The target is a heme-binding protein from Sphingomonas.

Target sequence: MPLPSCAGSRSKPKQGSIRYDRFGRHDVTLTLAEAQAMAAAVQDAATTRALQPLAIVVLDAGSHDLVVLRSERAGFYRVEIARAKATSCLGMGLDGAELADRAKAAPAFYAALAATMSGGMLPMPGGVLLRDATGMVVGAVGVSGDTGANDDLAIRDGLTAVRQTS

Starting minibinder: HKLTLKEVMKEFPKILLAALESGDKEEAEEQFEKVAEEGDPDDEEIRQLQNEFVFILKMMLEKKDPNQRRNFFDILQALIKFLES

Predicted starting complex, target first:
Amino acid sequence: MPLPSCAGSRSKPKQGSIRYDRFGRHDVTLTLAEAQAMAAAVQDAATTRALQPLAIVVLDAGSHDLVVLRSERAGFYRVEIARAKATSCLGMGLDGAELADRAKAAPAFYAALAATMSGGMLPMPGGVLLRDATGMVVGAVGVSGDTGANDDLAIRDGLTAVRQTS
Amino acid sequence: HKLTLKEVMKEFPKILLAALESGDKEEAEEQFEKVAEEGDPDDEEIRQLQNEFVFILKMMLEKKDPNQRRNFFDILQALIKFLES
């Protein structure tokens, strides 16, 4: 049953591996409050770096939107790009900068993935996995609006700031 | 009469999927090489593709995060269906 299941999750737990949920549960998930803090830290970093207007998307581990922010001057497509960057990280288990390098080395594979995932595969810098203290992925953040490299730097600065205030 | 990149691309995901279920990394690497040896030797992208699949194999079998492995397993199944359609 519970799979929690439930949890929205369309994130089926699969069957088959219910060991950890026997007598109690220790769930570590990215909360809305944490996602909001992350998005704010990224925006603060972007302002400090004088970046172009950004869209920022924070997803949970099931690839559901927790936070979607768009500066009012960011282009209309920037939210979709930011989300695709974050979703790509969750799907492949890699940050966007590494995905970008790998896509250059194996373009046919990443093209097929993009066709299969219907706009959810964008192997570019500006997407970063969010991990808990044990290293498990709890979500991802994606950013679009400046260069991919600068989008990525805003995320890295934001991560540093969140870790220092928590 | 050598396999094209497209034909190799249909085979590699199946090999990887089987390896994710069995855990047998060495068998998968041997199967990738067997398929790549049948490929067009003039198509450098075939070996680049092999390198990518070997990387993914190692990454997924060495990770301790079951959610990431499950996500990728689902992506592979969808990719196989897409490539066969």

All the structures and binding effects that follow are predicted by computation, and none has been measured at the bench.

We begin with L49A, and the design ranks far lower than the start. L49, on the binder's third helix, rests against the target's F109, while alanine keeps no lasting contact there. Small adjustments appear elsewhere, but the likely cost is the loss of a hydrophobic side chain long enough to cover that aromatic ring. The starting design remains the incumbent, our best so far.

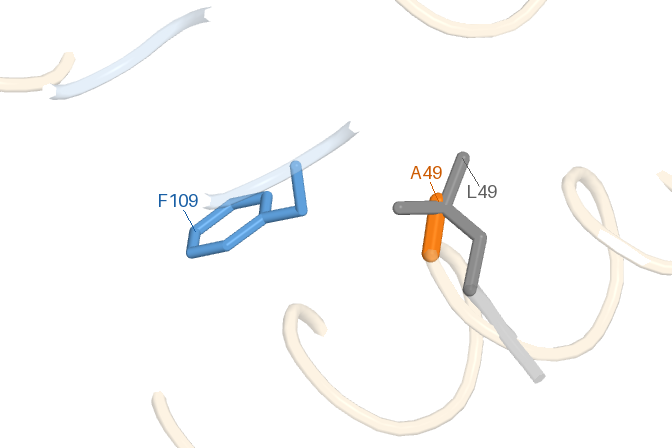
L49A beside the target's F109, with the old side chain in gray, the new one in orange and target residues in blue. Throughout, dashed lines are the polar contacts of just the one model drawn; only those that persist from model to model count as bonds in the text.

Next comes M9V/F82I, which is predicted to bind much worse. In the incumbent, M9 reaches from the first helix to the target's F109, and F82 on the fourth helix lies against the target's A115. The variant has no reliable docked structure. Both new residues branch close to the backbone and have less reach, but we cannot say which does the damage.

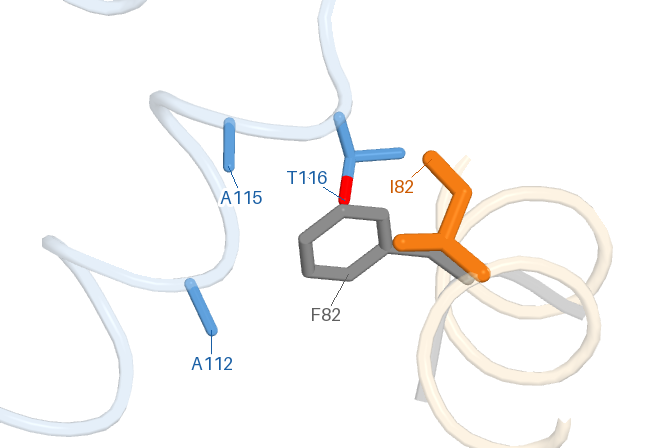
F82I with the target's A112, A115 and T116.

With K64R/I75V, the design ranks higher. Binder position 64, in a loop, only grazes the target's M136 as either lysine or arginine. On the fourth helix, valine keeps isoleucine's contacts with the target's G91 and M117. Nearby, the binder's N71 gains hydrogen bonds to the backbone of target A61 and L90, while its E45 leaves target P107. Perhaps the smaller valine lets the helix settle closer, though neither change is tested alone. Both go forward in the new incumbent.

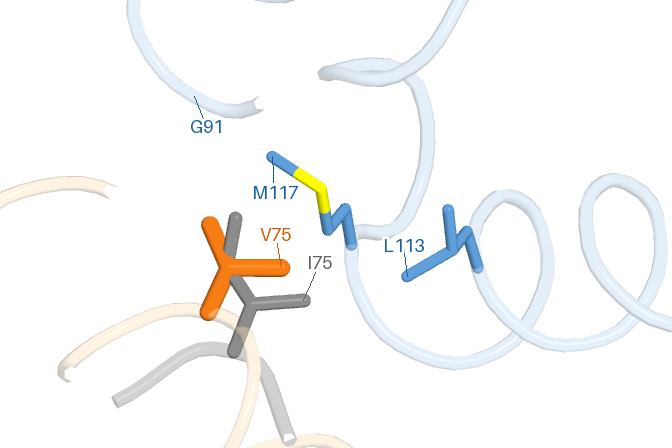
I75V with the target's G91, L113 and M117.

The step after that, L49Y/F55A, ranks far lower. L49 had been touching the target's F109, and F55, also on the third helix, the target's L94 and R102. Now the binder cannot be placed with confidence. Tyrosine may crowd the first site, and alanine removes a broad packing surface from the second, so either could be responsible.

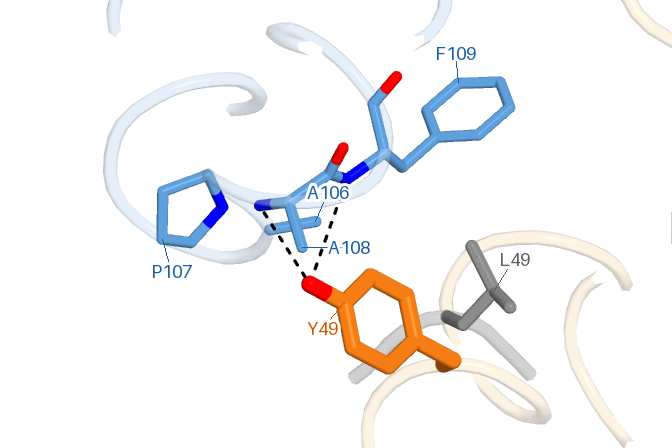
L49Y with the target's A106, P107, A108 and F109.

Now take L79I: predicted binding is much worse. Leucine, on the fourth helix, fits against the target's F109 and A112. Isoleucine keeps F109 but trades A112 for the target's L113 and T116. The two side chains are equally large and similarly greasy, which suggests that shape matters here. Isoleucine's branch next to the backbone is also less comfortable in a helix.

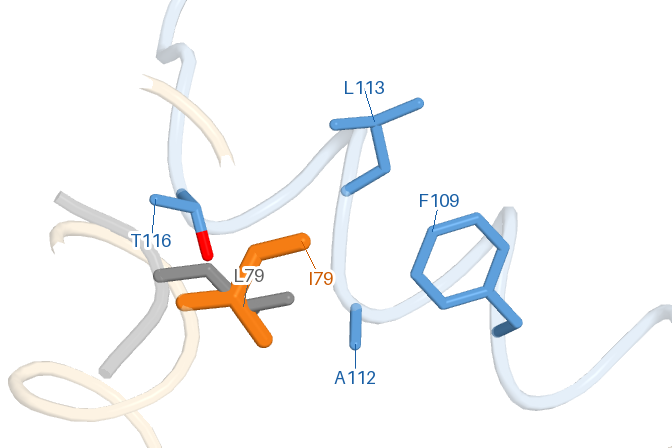
L79I with the target's F109, A112, L113 and T116.

M59H gives a design that ranks higher. Methionine, on the third helix, leans on the target's L94. Histidine keeps that contact and adds a hydrogen bond to the backbone of the target's G93. The binder's M60 also comes to rest on target M92, and D65 takes over from Q68 against target V137. A ring that can both pack and hydrogen-bond seems well suited to a loop offering a leucine beside accessible backbone. H59 joins R64 and V75 in the incumbent.

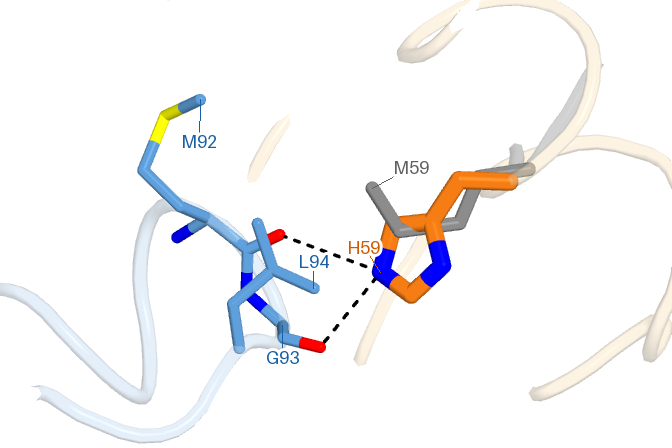
M59H with the target's M92, G93 and L94.

Then we try Q50L, and it ranks far lower. Q50 sits on the third helix and has no persistent contact with the target, yet with leucine there, no dependable pose emerges. The contacts do not explain this. Replacing a polar residue with a hydrophobic one might disturb the binder's own fold, but that is a guess.

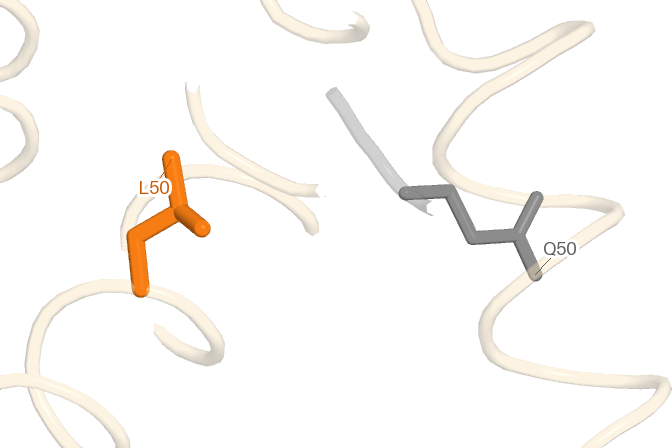
Q50L overlaid on the incumbent's pose, with no target residue near enough to draw.

Q48E/N67Q is predicted to bind worse. Binder position 48 skims the target's A105, A106 and P107 both before and after. N67, on the fourth helix, is more involved: it hydrogen-bonds to the target's H26 and to the backbone of V137, and sits against H26 and A61. Glutamine keeps only the A61 contact, and the binder's D65 loses its hold on V137 too. That points toward position 67, although this step alone cannot separate the changes.

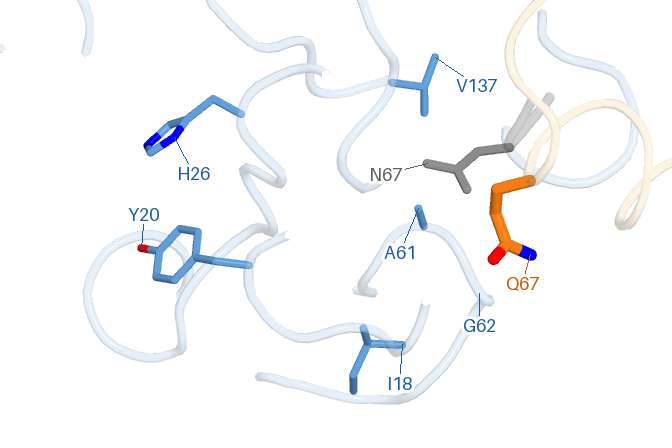
N67Q with target residues including Y20, H26, A61 and V137.

When we make F82S, the design ranks far lower. In the incumbent, the phenylalanine covers the target's A115 and T116. Serine forms a hydrogen bond to T116 but gives up A115, and along the third helix the binder's E52, F55 and M60 lose packing against target F109, L94 and M92, respectively. A small polar contact apparently cannot replace the broad nonpolar one, and the loosening seems to spread across the interface.

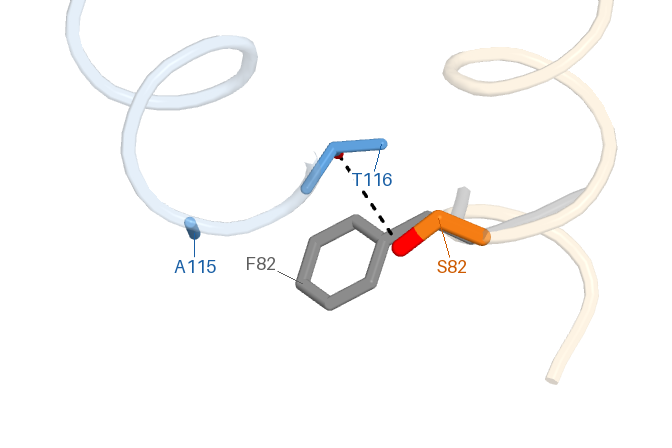
F82S with the target's A115 and T116.

For L5F, the ranking is about the same. In the incumbent, L5 on the first helix only brushes the target's A108, and phenylalanine makes a firmer contact with it. Extra packing on a small alanine seems to add little, so we keep the leucine.

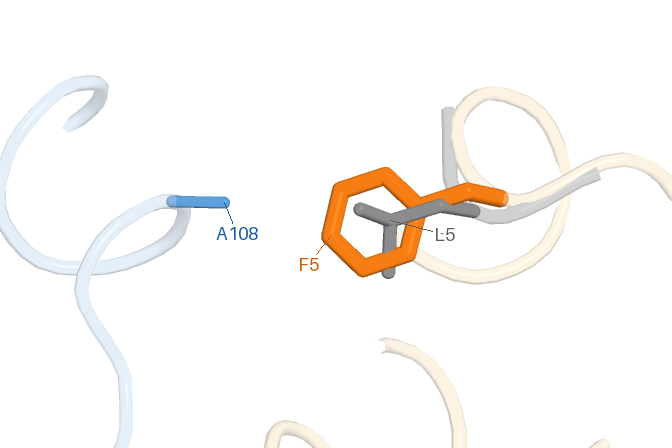
L5F beside the target's A108.

The next step is Q68E, with worse predicted binding. Q68, on the fourth helix, lies against the target's G93. Glutamate instead forms a salt bridge with the target's R131 and touches V137. Meanwhile, the binder's D65 loses its packing on V137, and N67 its packing on target A61. A salt bridge sounds attractive, but charged groups must shed water to pair, and this one may not repay that cost and the disturbance to its neighbors.

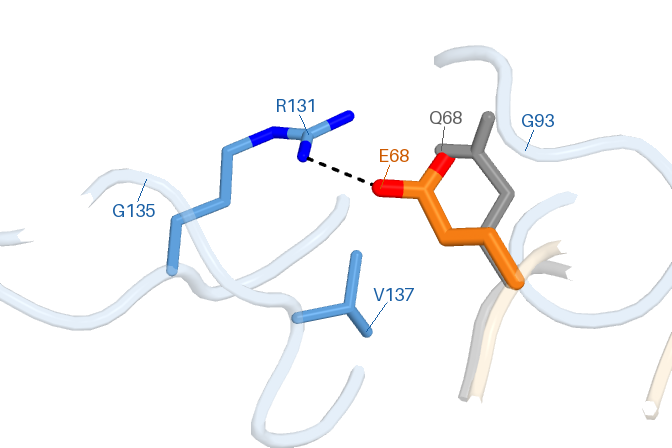
Q68E with the target's G93, R131, G135 and V137.

I56A/V75F ranks far below the incumbent. I56, on the third helix, had been another contact for the target's F109, and V75 had fitted against the target's G91 and M117. No trustworthy complex is predicted for the variant. Alanine could leave a cavity and phenylalanine could overfill a tight site, but their effects cannot be told apart.

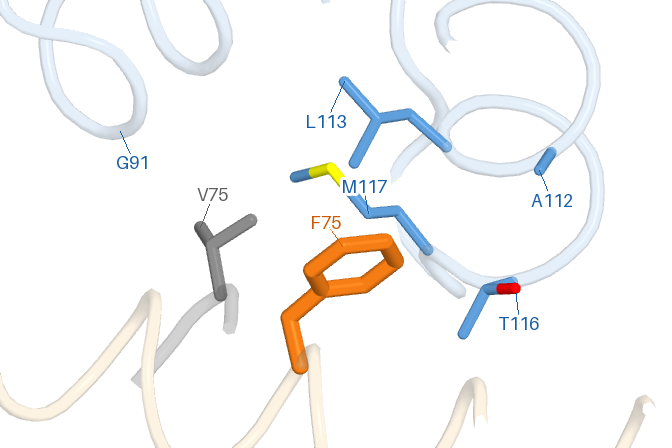
V75F with target residues including G91, L113 and M117.

We turn to N67Q/R70E, which is predicted to bind much worse. Q67 again touches target A61 without asparagine's hydrogen bonds. R70, also on the fourth helix, lies along the target's G24 and hydrogen-bonds to its backbone, whereas glutamate finds no stable partner. Arginine can donate a hydrogen bond to a backbone carbonyl, and a charged glutamate cannot. Both positions thus lose their polar attachments to the target's loops.

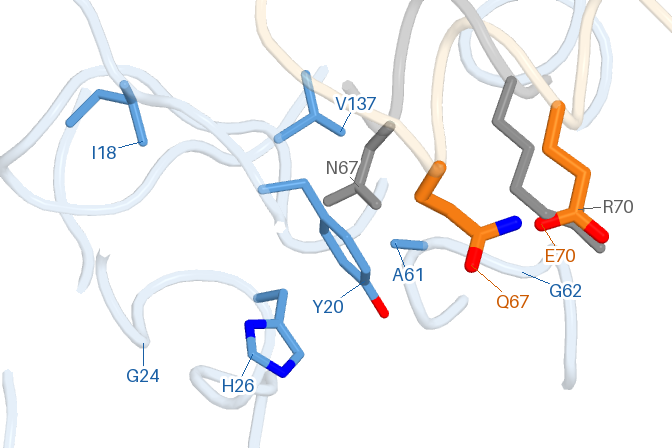
N67Q and R70E with target residues including G24, H26, A61 and V137.

On its own, N67Q ranks lower. The hydrogen bonds to the target's H26 and V137 disappear once more, and the binder's Q68 moves from target G93 to V137, where D65 loses its packing. The amide chemistry is unchanged, so the extra methylene probably puts it out of register with its partners. This drop is smaller than the previous one, suggesting that R70E adds a penalty of its own.

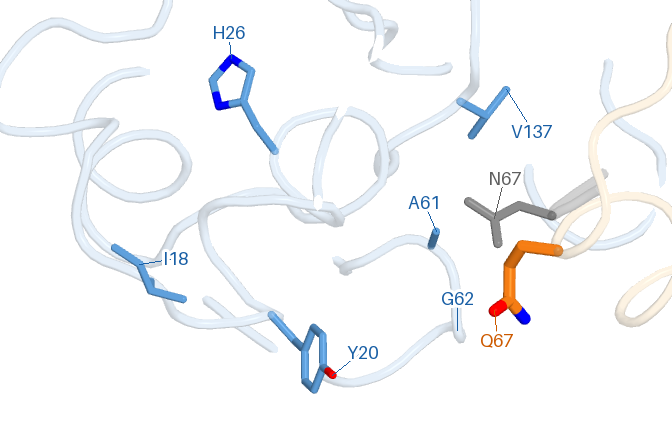
N67Q with target residues including H26, A61 and V137.

With L79R, the prediction is for much worse binding. Leucine's snug place against the target's F109 and A112 gives way to a complex too uncertain to interpret. Burying a charge on this nonpolar patch would be costly. Since isoleucine also does badly, the site appears to need both leucine's hydrophobicity and its shape.

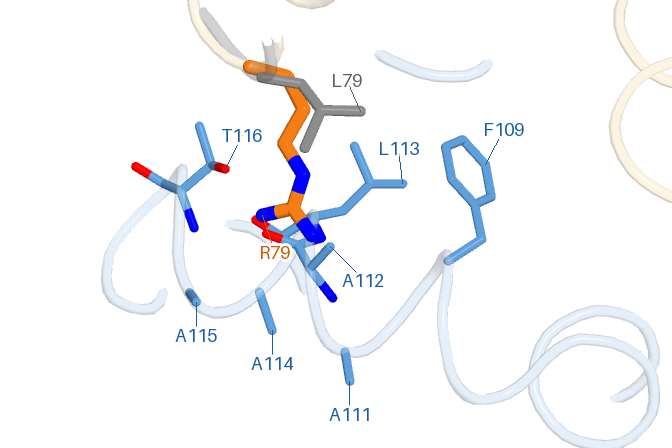
L79R overlaid on the incumbent's pose, with target residues including F109, A112, L113 and T116.

F55Y/R70K comes next and ranks far lower. Tyrosine preserves the contacts of the binder's F55 with the target's L94 and R102. Lysine keeps the positive charge at position 70 but loses the packing and hydrogen bond at the target's G24. Together with R70E, this suggests that arginine's reach and guanidinium group matter beyond charge alone. Still, tyrosine's added hydroxyl may carry a cost, and neither change is isolated.

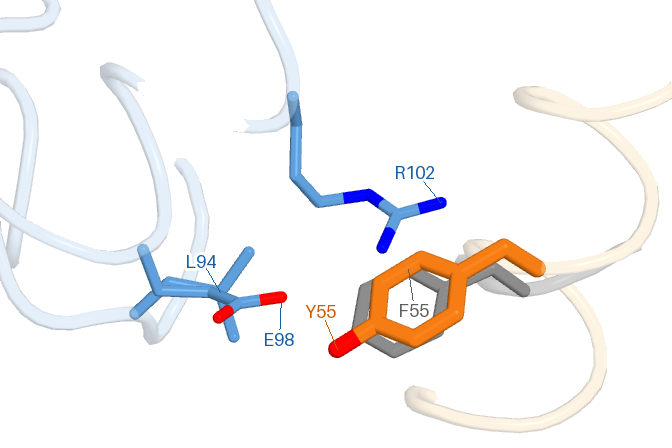
F55Y with the target's L94, E98 and R102.

F53M leaves the ranking essentially level. Both phenylalanine and methionine reach from the third helix to the target's F109. A sizeable hydrophobic side chain seems sufficient here, aromatic or not. The incumbent keeps F53.

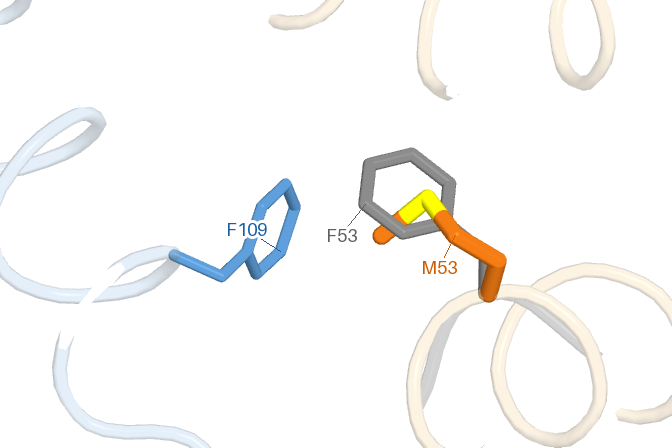
F53M beside the target's F109.

Q48E by itself is predicted to bind about as well as the incumbent. Either side chain makes only glancing contact from the third helix with the target's A105, A106 and P107, and a new contact between binder M9 and target A112 brings no evident benefit. We keep Q48, and the earlier drop with Q48E/N67Q is best attributed to N67Q.

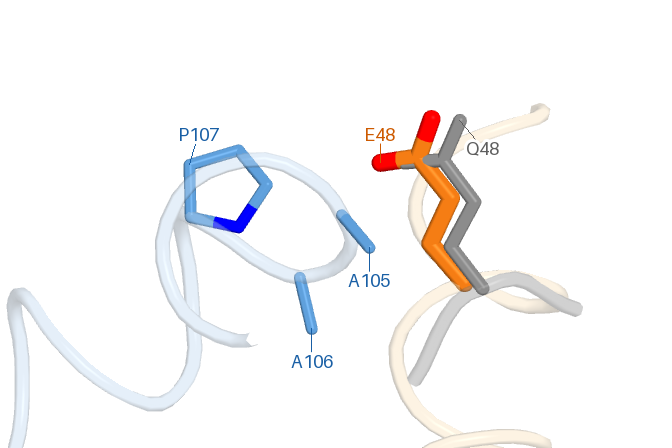
Q48E with the target's A105, A106 and P107.

The best design, then, carries M59H/K64R/I75V. It ranks far higher than the start, and its interface is predicted with confidence.

Final minibinder: HKLTLKEVMKEFPKILLAALESGDKEEAEEQFEKVAEEGDPDDEEIRQLQNEFVFILKHMLEKRDPNQRRNFFDVLQALIKFLES

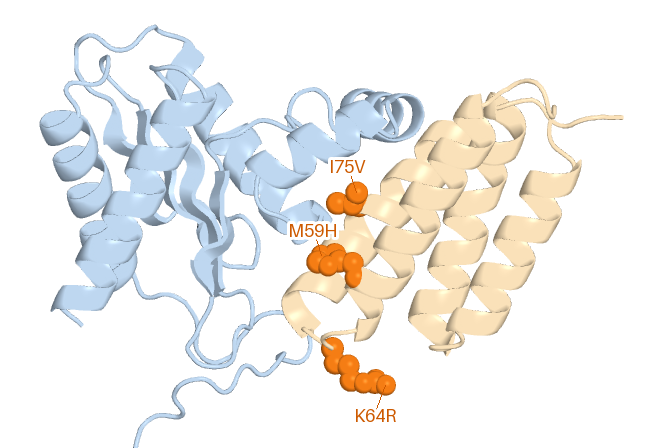
The whole final complex, with the target in pale blue, the binder in pale orange and side chains that differ from the start as orange spheres.

So what does this target want? The predictions favor a close-fitting hydrophobic cradle around its F109, built from the binder's M9, L49, F53, I56 and L79. Leucine is preferred at 49 and 79, while 53 also accepts methionine. Beside this cradle, the binder's E52 forms a salt bridge with target R102 and a hydrogen bond with Y110, though it is never varied. Binder F55 covers target L94 and R102, F72 meets M92, and F82 provides a large nonpolar surface for A115 and T116. Against target G91 and M117, the compact V75 is favored, at least alongside R64.

Along the target's loops, the predictions favor precisely placed hydrogen bonds, mostly to backbone: binder H59 to G93, N67 to H26 and V137, R70 to G24, and N71 to A61 and the nearby L90. They argue against shrinking binder positions 49 or 82, putting isoleucine or a charge at 79, lengthening N67, making Q68 acidic or placing leucine at 50, and probably against replacing R70. Positions 5 and 48 tolerate the changes tried, with no predicted gain.